# Fitting a helical minibinder to a cystatin domain

The chemical problem at this site is a surface of mixed character. Small hydrophobic residues and aromatic rings lie beside amides, charges and exposed backbone, so a binder has to cover greasy patches without leaving buried polar groups unpaired. The target is a cystatin domain-containing protein from Bilateria, and the binder is an 85-residue minibinder. All structures here are computer models, and every effect on binding is predicted from them rather than measured.

Target sequence: MMCGGTSDVKSADEEIQSIVNQVKNAAEEKAGKKFDTFVAVQYKSQVVAGTNYFVKVNVGDSHIHLRVFKPLPHTGASAELSDLQKGKTVDDPIEYF

Starting binder: SNLNFGGGALSLREAFLALRQVKRYLENGEVEKAISFFERVVDRFPEEYREAAREFLENVIKEPEPARRGLEPALAHLRREVAAQ

Predicted starting complex, target first:
Amino acid sequence: MMCGGTSDVKSADEEIQSIVNQVKNAAEEKAGKKFDTFVAVQYKSQVVAGTNYFVKVNVGDSHIHLRVFKPLPHTGASAELSDLQKGKTVDDPIEYF
Amino acid sequence: SNLNFGGGALSLREAFLALRQVKRYLENGEVEKAISFFERVVDRFPEEYREAAREFLENVIKEPEPARRGLEPALAHLRREVAAQ
Repeated sequence: MMCGGTSDVKSADEEIQSIVNQVKNAAEEKAGKKFDTFVAVQYKSQVVAGTNYFVKVNVGDSHIHLRVFKPLPHTGASAELSDLQKGKTVDDPIEYF
Repeated sequence: SNLNFGGGALSLREAFLALRQVKRYLENGEVEKAISFFERVVDRFPEEYREAAREFLENVIKEPEPARRGLEPALAHLRREVAAQ
């Protein structure tokens, strides 16, 4: 069994797409450009007091990796963009950052 | 440290303080202290956080450095939630 935190890559679903949509404007601001394509592809997650998501997002001509914190659902709080890595390819592995 | 929480379920503030102490132990390389401390309080976390707290304990045991880094946004959020009360 691979060590925890590295082997659990999952395909993105509607919930993950909704989460990255909540931080799209922040991602565009941090990346310095608008994204006409913004499609979550894969992710890893890490539960804390909420969940950190590390999401591979297809932005058309390349990929980016987002770190997004989603507070627990009962709080009603929106997802928060924590960090962004530019210049990724579809094949770049998702790493914790 | 000698965090002394009241009986029963932890308040949100006490949960924040507990996680902050875990972060401090992990920053100091004191992984076994972090685990031992958290094991004593995890089942007392607020009901809405209890399952997440247990999963986080497993993450600290399995991979303490990523767990330490993951605490930053969670603590920032909890601090704001505590301040809003």

At the outset, the binder's helix 3 lies against the target's Val47, Val48, Ala49, Leu72 and His74. Helix 4 crosses the target's Phe69, hydrogen-bonds through its backbone to Gln46, Asn52 and Arg67, and forms a salt bridge with Glu80. Each variant is built on the incumbent, the best design so far, and compared with it.

## Helices 3 and 4 across the site

The H77F change seems to help a great deal in the model. The binder's His77, on helix 4, rests against the target's Phe69 and Pro71. Phenylalanine keeps those partners and also reaches the target's Thr75 and Ala77. A slightly larger ring with no nitrogens to satisfy probably suits this mostly nonpolar patch. This variant becomes the incumbent.

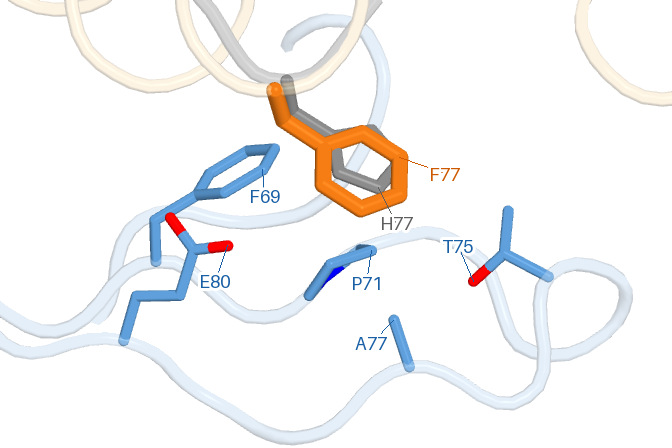
H77F near the target's Phe69, Pro71, Thr75 and Ala77, with the old side chain gray, the new one orange and target residues blue. Dashes in these pictures mark polar contacts in a single prediction; the text goes by what most predictions agree on, which may be fewer bonds.

Predicted binding after A52L/E55W is far worse than the incumbent's. On helix 3, Ala52 touches the target's Leu72 and Glu55 lies along its Val47. With both enlarged, the model finds no convincing placement for the binder. Crowding is plausible, though either change could be responsible.

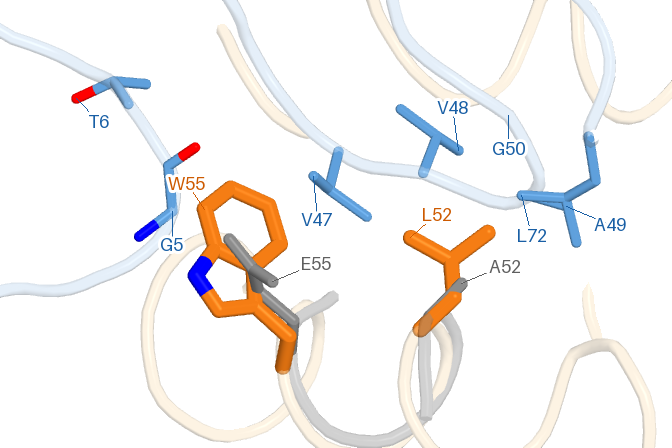
A52L/E55W laid onto the earlier pose, near the target's Val47, Val48, Ala49 and Leu72.

Basically, A67Y/R80G pushes predicted binding sharply downward. On helix 4, tyrosine makes fuller contact with the target's Gln46 than Ala67 does, and binder Leu78 picks up target Ala49. However, glycine gives up the salt bridge from binder Arg80 to target Glu80, and binder Asn59 loses its hydrogen bond to the target's Val47 backbone. The lost polar contacts may outweigh the new packing, and glycine also tends to loosen helices.

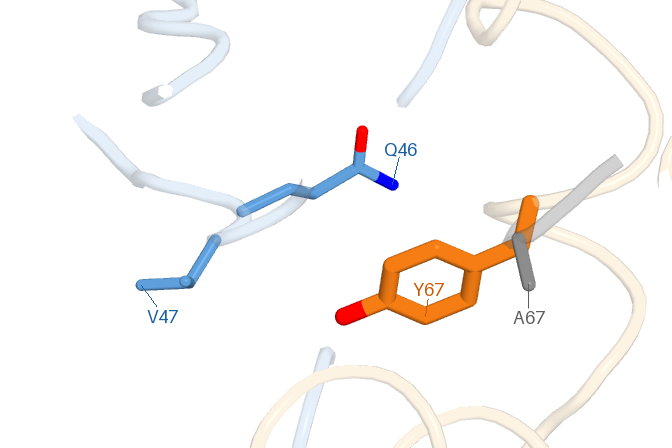
A67Y beside the target's Gln46 and Val47.

P73I is likely to be strongly detrimental to binding, going by the prediction. Pro73, in helix 4, sits against the target's Arg67 and Phe69. Isoleucine keeps Phe69 but trades Arg67 for Ser82, while binder Leu78 gains target Ala49. That modest exchange does not explain so large a drop. Proline's compact ring, or its effect on the helix's shape, may matter.

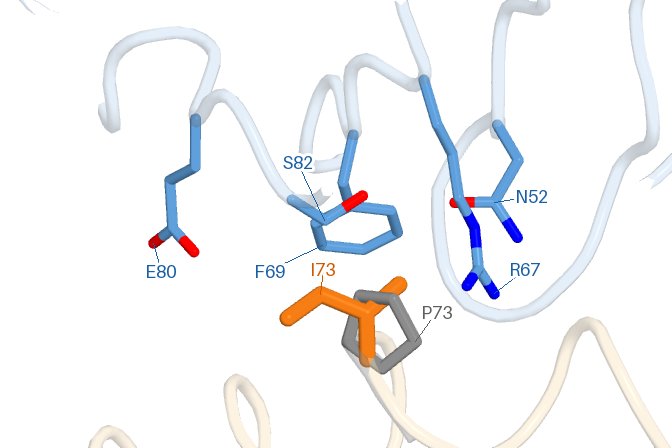
P73I among the target's Arg67, Phe69 and Ser82.

The A52F/P66Y change seems to hurt badly, and the modelled complex becomes unreliable. Aromatic rings replace Ala52, next to the target's Leu72, and Pro66, whose backbone hydrogen-bonds to the target's Gln46. Both leucine and phenylalanine at binder position 52 accompany a large loss, which suggests limited room, but neither is tested alone.

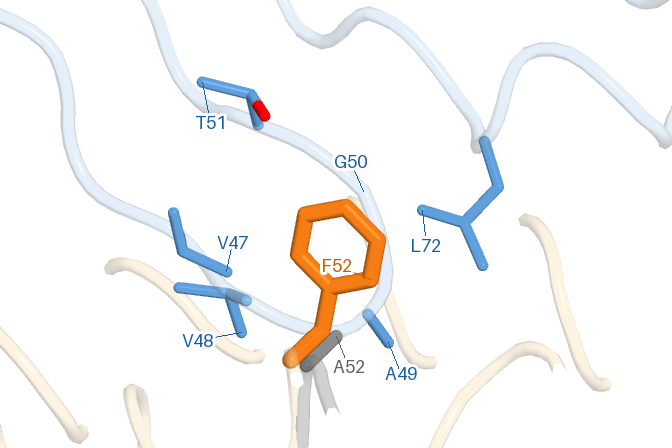
A52F near the target's Val48, Ala49 and Leu72.

After G70M/R80K, computed binding falls far below the incumbent's. Gly70 brings the helix 4 backbone close enough to hydrogen-bond with the target's Asn52, and methionine adds bulk at that close approach. Lysine keeps Arg80's charge but has a shorter reach and fewer hydrogen-bond donors for the target's Glu80. No dependable pose emerges to show which matters more.

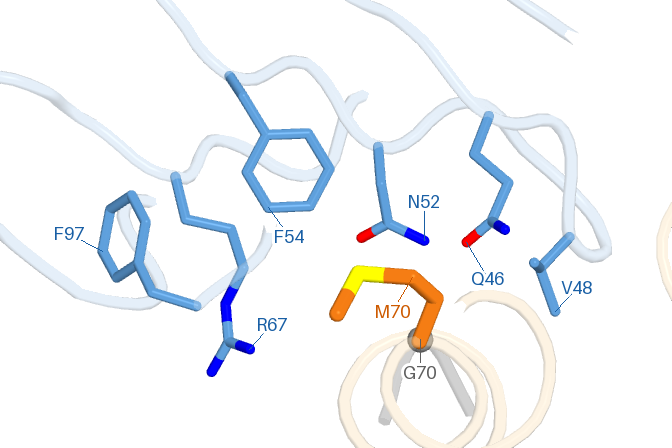
G70M among the target's Gln46, Val48, Asn52 and Phe54.

## Helix 4 along the target's strands

Basically, A53S/P66I pushes predicted binding upward. Ser53 on helix 3 only grazes the target's Val48, just as alanine does. Ile66 keeps the backbone hydrogen bond to the target's Gln46 and leans on its Tyr96, a contact that proline makes in the starting design but not in the incumbent. Hydrophobic contact with that ring is a reasonable explanation, although the serine may contribute. Both changes carry forward.

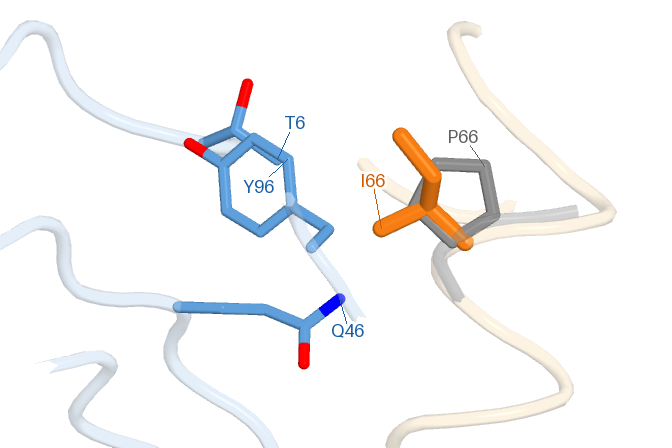
P66I with the target's Thr6, Gln46 and Tyr96.

Relative to the new incumbent, E63N/P73H is likely detrimental to predicted binding. His73 retains the target's Phe69, touches Ser82, and hydrogen-bonds to both Ser82 and Glu80. Meanwhile, asparagine in the loop before helix 4 drops Glu63's hydrogen bond to the target's Thr6, and binder Arg69 lets go of the target's Tyr96 backbone. New hydrogen bonds must repay the cost of shedding water, and these apparently fail to offset the losses.

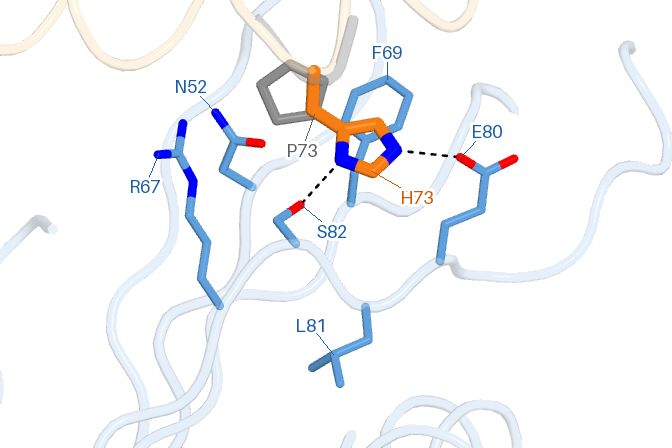
P73H near the target's Phe69, Glu80 and Ser82.

## Contacts with the target's loops

The Y49L/S53Y change seems to do serious harm in the prediction, leaving the binder without a well-defined position. Tyr49 on helix 3 spans the target's Ala49, Leu72 and His74, a stretch that leucine may be too short to cover. Tyrosine at binder position 53 also puts a large ring where serine only brushes the target's Val48. Lost coverage and crowding are both possible.

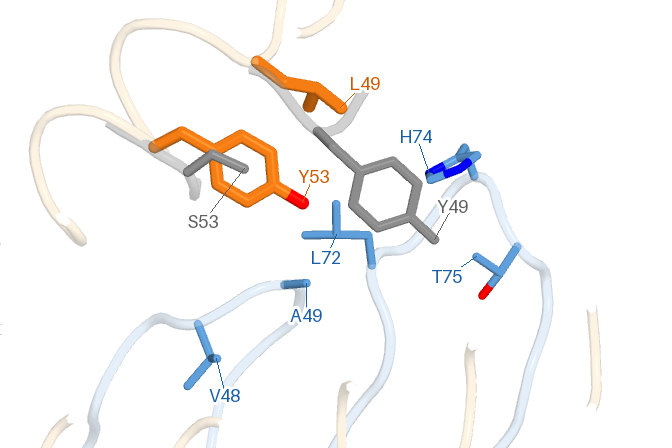
Y49L/S53Y laid onto the earlier pose, near the target's Val48, Ala49, Leu72 and His74.

Expected binding with L19I/K62L is much weaker than the incumbent's, and the docking is uncertain. Leu19 on helix 1 has only glancing contact with the target's Ala49, as does Lys62 on helix 3 with its Cys3 and Gly4. Such light contacts do not account for the result, so an effect on the binder's own fold is possible.

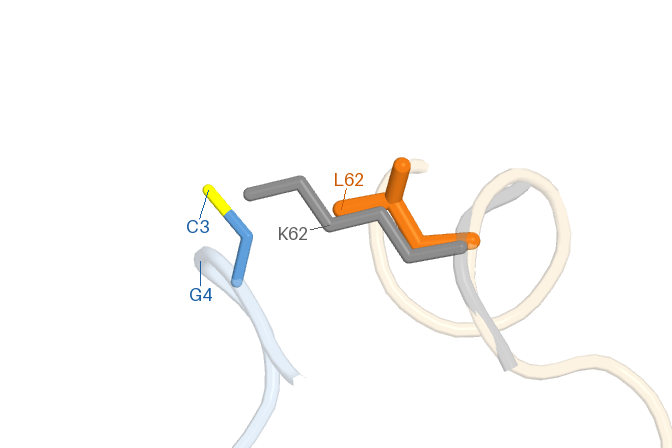
K62L beside the target's Cys3 and Gly4.

Basically, F56D/G70R sends predicted binding steeply downward, with no trustworthy complex to inspect. Phe56 on helix 3 covers the target's Val48, and aspartate would put a charge against that hydrocarbon. Arginine brings a long, charged side chain to the spot where Gly70 approaches the target's Asn52. Either could be costly.

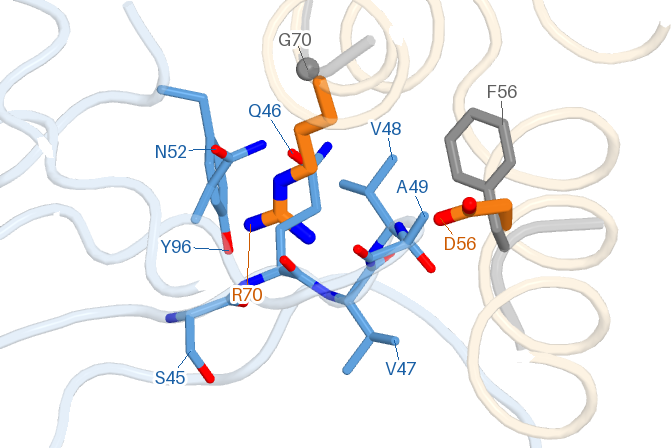
F56D/G70R laid onto the earlier pose, near the target's Gln46, Val48 and Asn52.

E27D/F77K is likely very damaging to binding according to the model, which cannot settle on an arrangement. Glu27 on helix 1 has no lasting contact with the target, whereas Phe77 covers the target's Phe69, Pro71, Thr75 and Ala77. Replacing that ring with a flexible, charged chain is the natural suspect, consistent with H77F, though this pair does not isolate it.

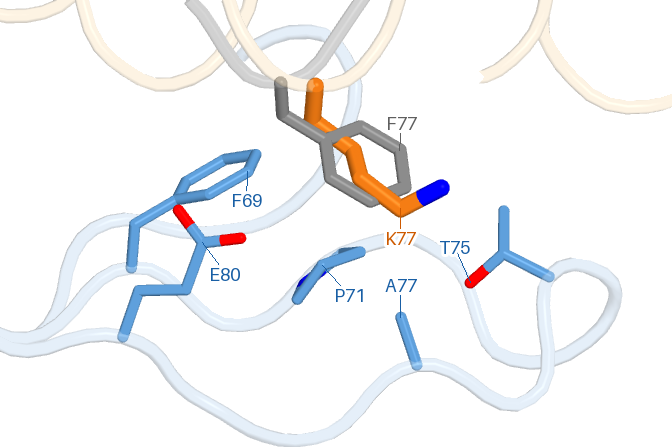
F77K against the target's Phe69, Pro71, Thr75 and Ala77.

## The neighborhood of the target's Gln46

The A67P/G70M change seems to hurt predicted binding. Pro67, like alanine, only skims the target's Gln46. Met70 keeps the backbone hydrogen bond to the target's Asn52 and lies against Gln46, Asn52 and Phe54, so methionine can fit here. But binder Ile66 loses its backbone hydrogen bond to Gln46, perhaps because the proline or the added bulk shifts helix 4.

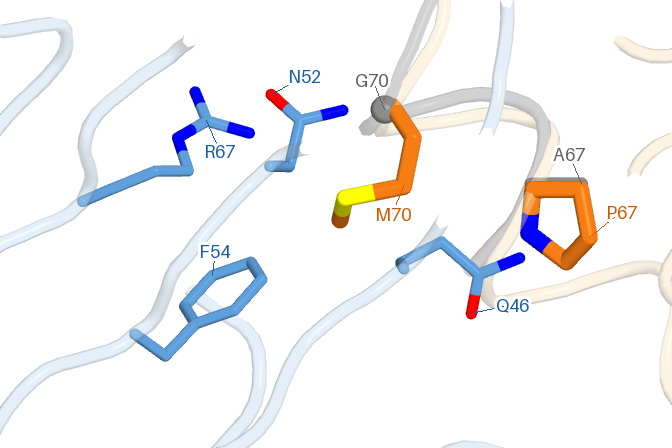
A67P/G70M near the target's Gln46, Asn52 and Phe54.

Modelled binding after E63D/A67L is far poorer than the incumbent's. Leu67 makes closer contact with the target's Gln46, while the shorter Asp63 loses glutamate's hydrogen bond to the target's Thr6. Asparagine at binder position 63 loses the same bond, so reach may matter more than charge, although both come with a second change.

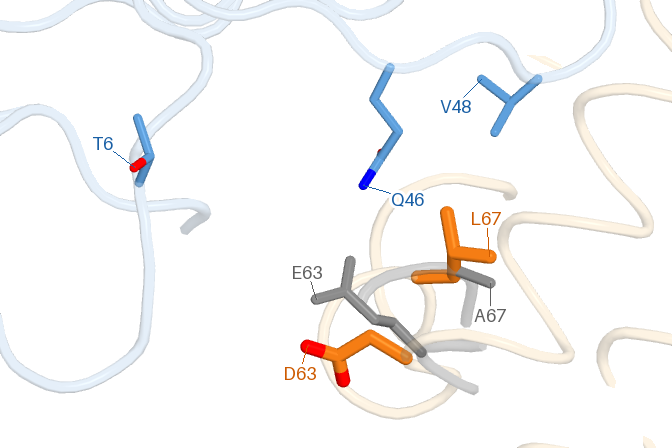
E63D/A67L with the target's Thr6, Gln46 and Val48.

## The rim near the target's His74 and Ala49

Basically, E48A moves predicted binding nowhere. Glu48 on helix 3 touches the target's His74, and alanine does too. The contact presumably relies on the part of the residue nearest the backbone, with little help from the carboxylate. The incumbent keeps its glutamate.

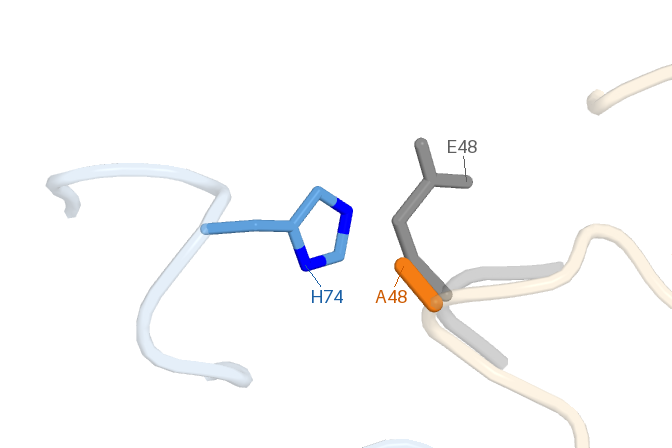
E48A beside the target's His74.

A9K/A15Y is likely beneficial for binding, as computed against the incumbent. Binder loop position 9 stays clear of the target as either alanine or lysine. On helix 1, Tyr15 reaches the target's Ala49, which Ala15 does not. Binder Asn59 also gains a backbone-to-backbone hydrogen bond with the target's Gly4 and a hydrogen bond to its Gln46, and binder Pro73 gains target Ser82. The tyrosine may extend the hydrophobic cover and help seat the binder, but the lysine's share is unknown. Both changes are kept.

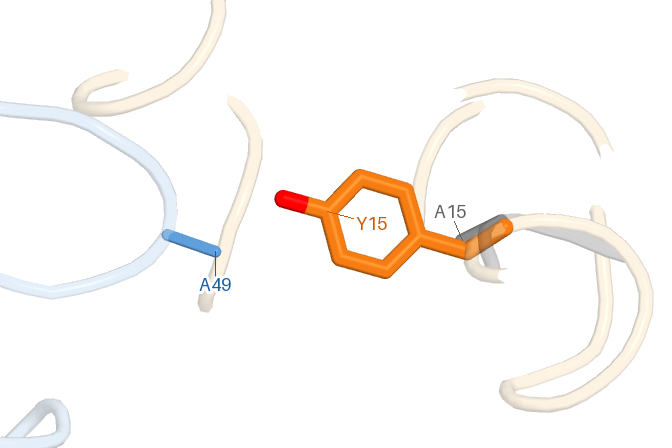
A15Y beside the target's Ala49.

## What this target wants from a binder

The best design overall carries A9K/A15Y/A53S/P66I/H77F. It has a confidently modelled interface and is predicted to bind far better than the starting binder.

Final binder: SNLNFGGGKLSLREYFLALRQVKRYLENGEVEKAISFFERVVDRFPEEYREASREFLENVIKEPEIARRGLEPALAFLRREVAAQ

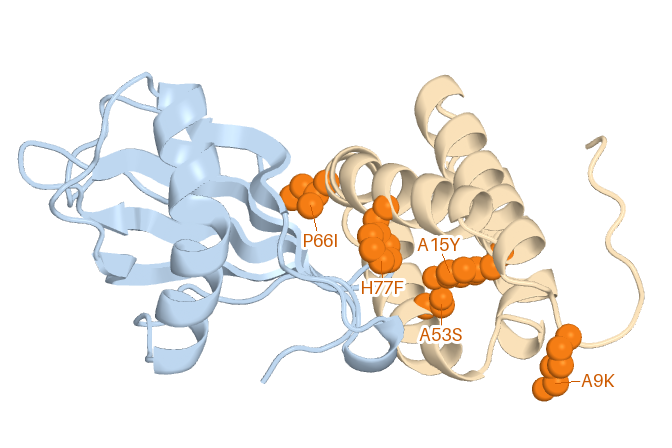
The final complex, with the target pale blue, the binder pale orange and side chains that differ from the start as orange spheres.

The predictions most clearly favor a nonpolar aromatic ring at binder position 77, over the target's Phe69 and Pro71. They also favor keeping binder Pro73 on that same Phe69. With less certainty, because the changes come in pairs, they favor isoleucine at binder position 66 against the target's Tyr96, and the binder's Tyr15, Tyr49 and Phe56 around the target's Val48 and Ala49.

The favored polar arrangement keeps backbone hydrogen bonds from binder positions 66 and 70 to the target's Gln46 and Asn52. It also keeps binder Asn59 paired with the target's Gly4 and Gln46, binder Arg69 with its Tyr96 backbone, and binder Arg80 with its Glu80. Glutamate looks preferable to shorter side chains at binder position 63, while position 48 tolerates alanine.

Paired variants suggest avoiding bulk at binder positions 52, 53, 67 and 70, and charge at 56 and 77. Extra contact alone is a poor guide, since several variants add packing or hydrogen bonds, give up an existing polar link, and are predicted to bind worse.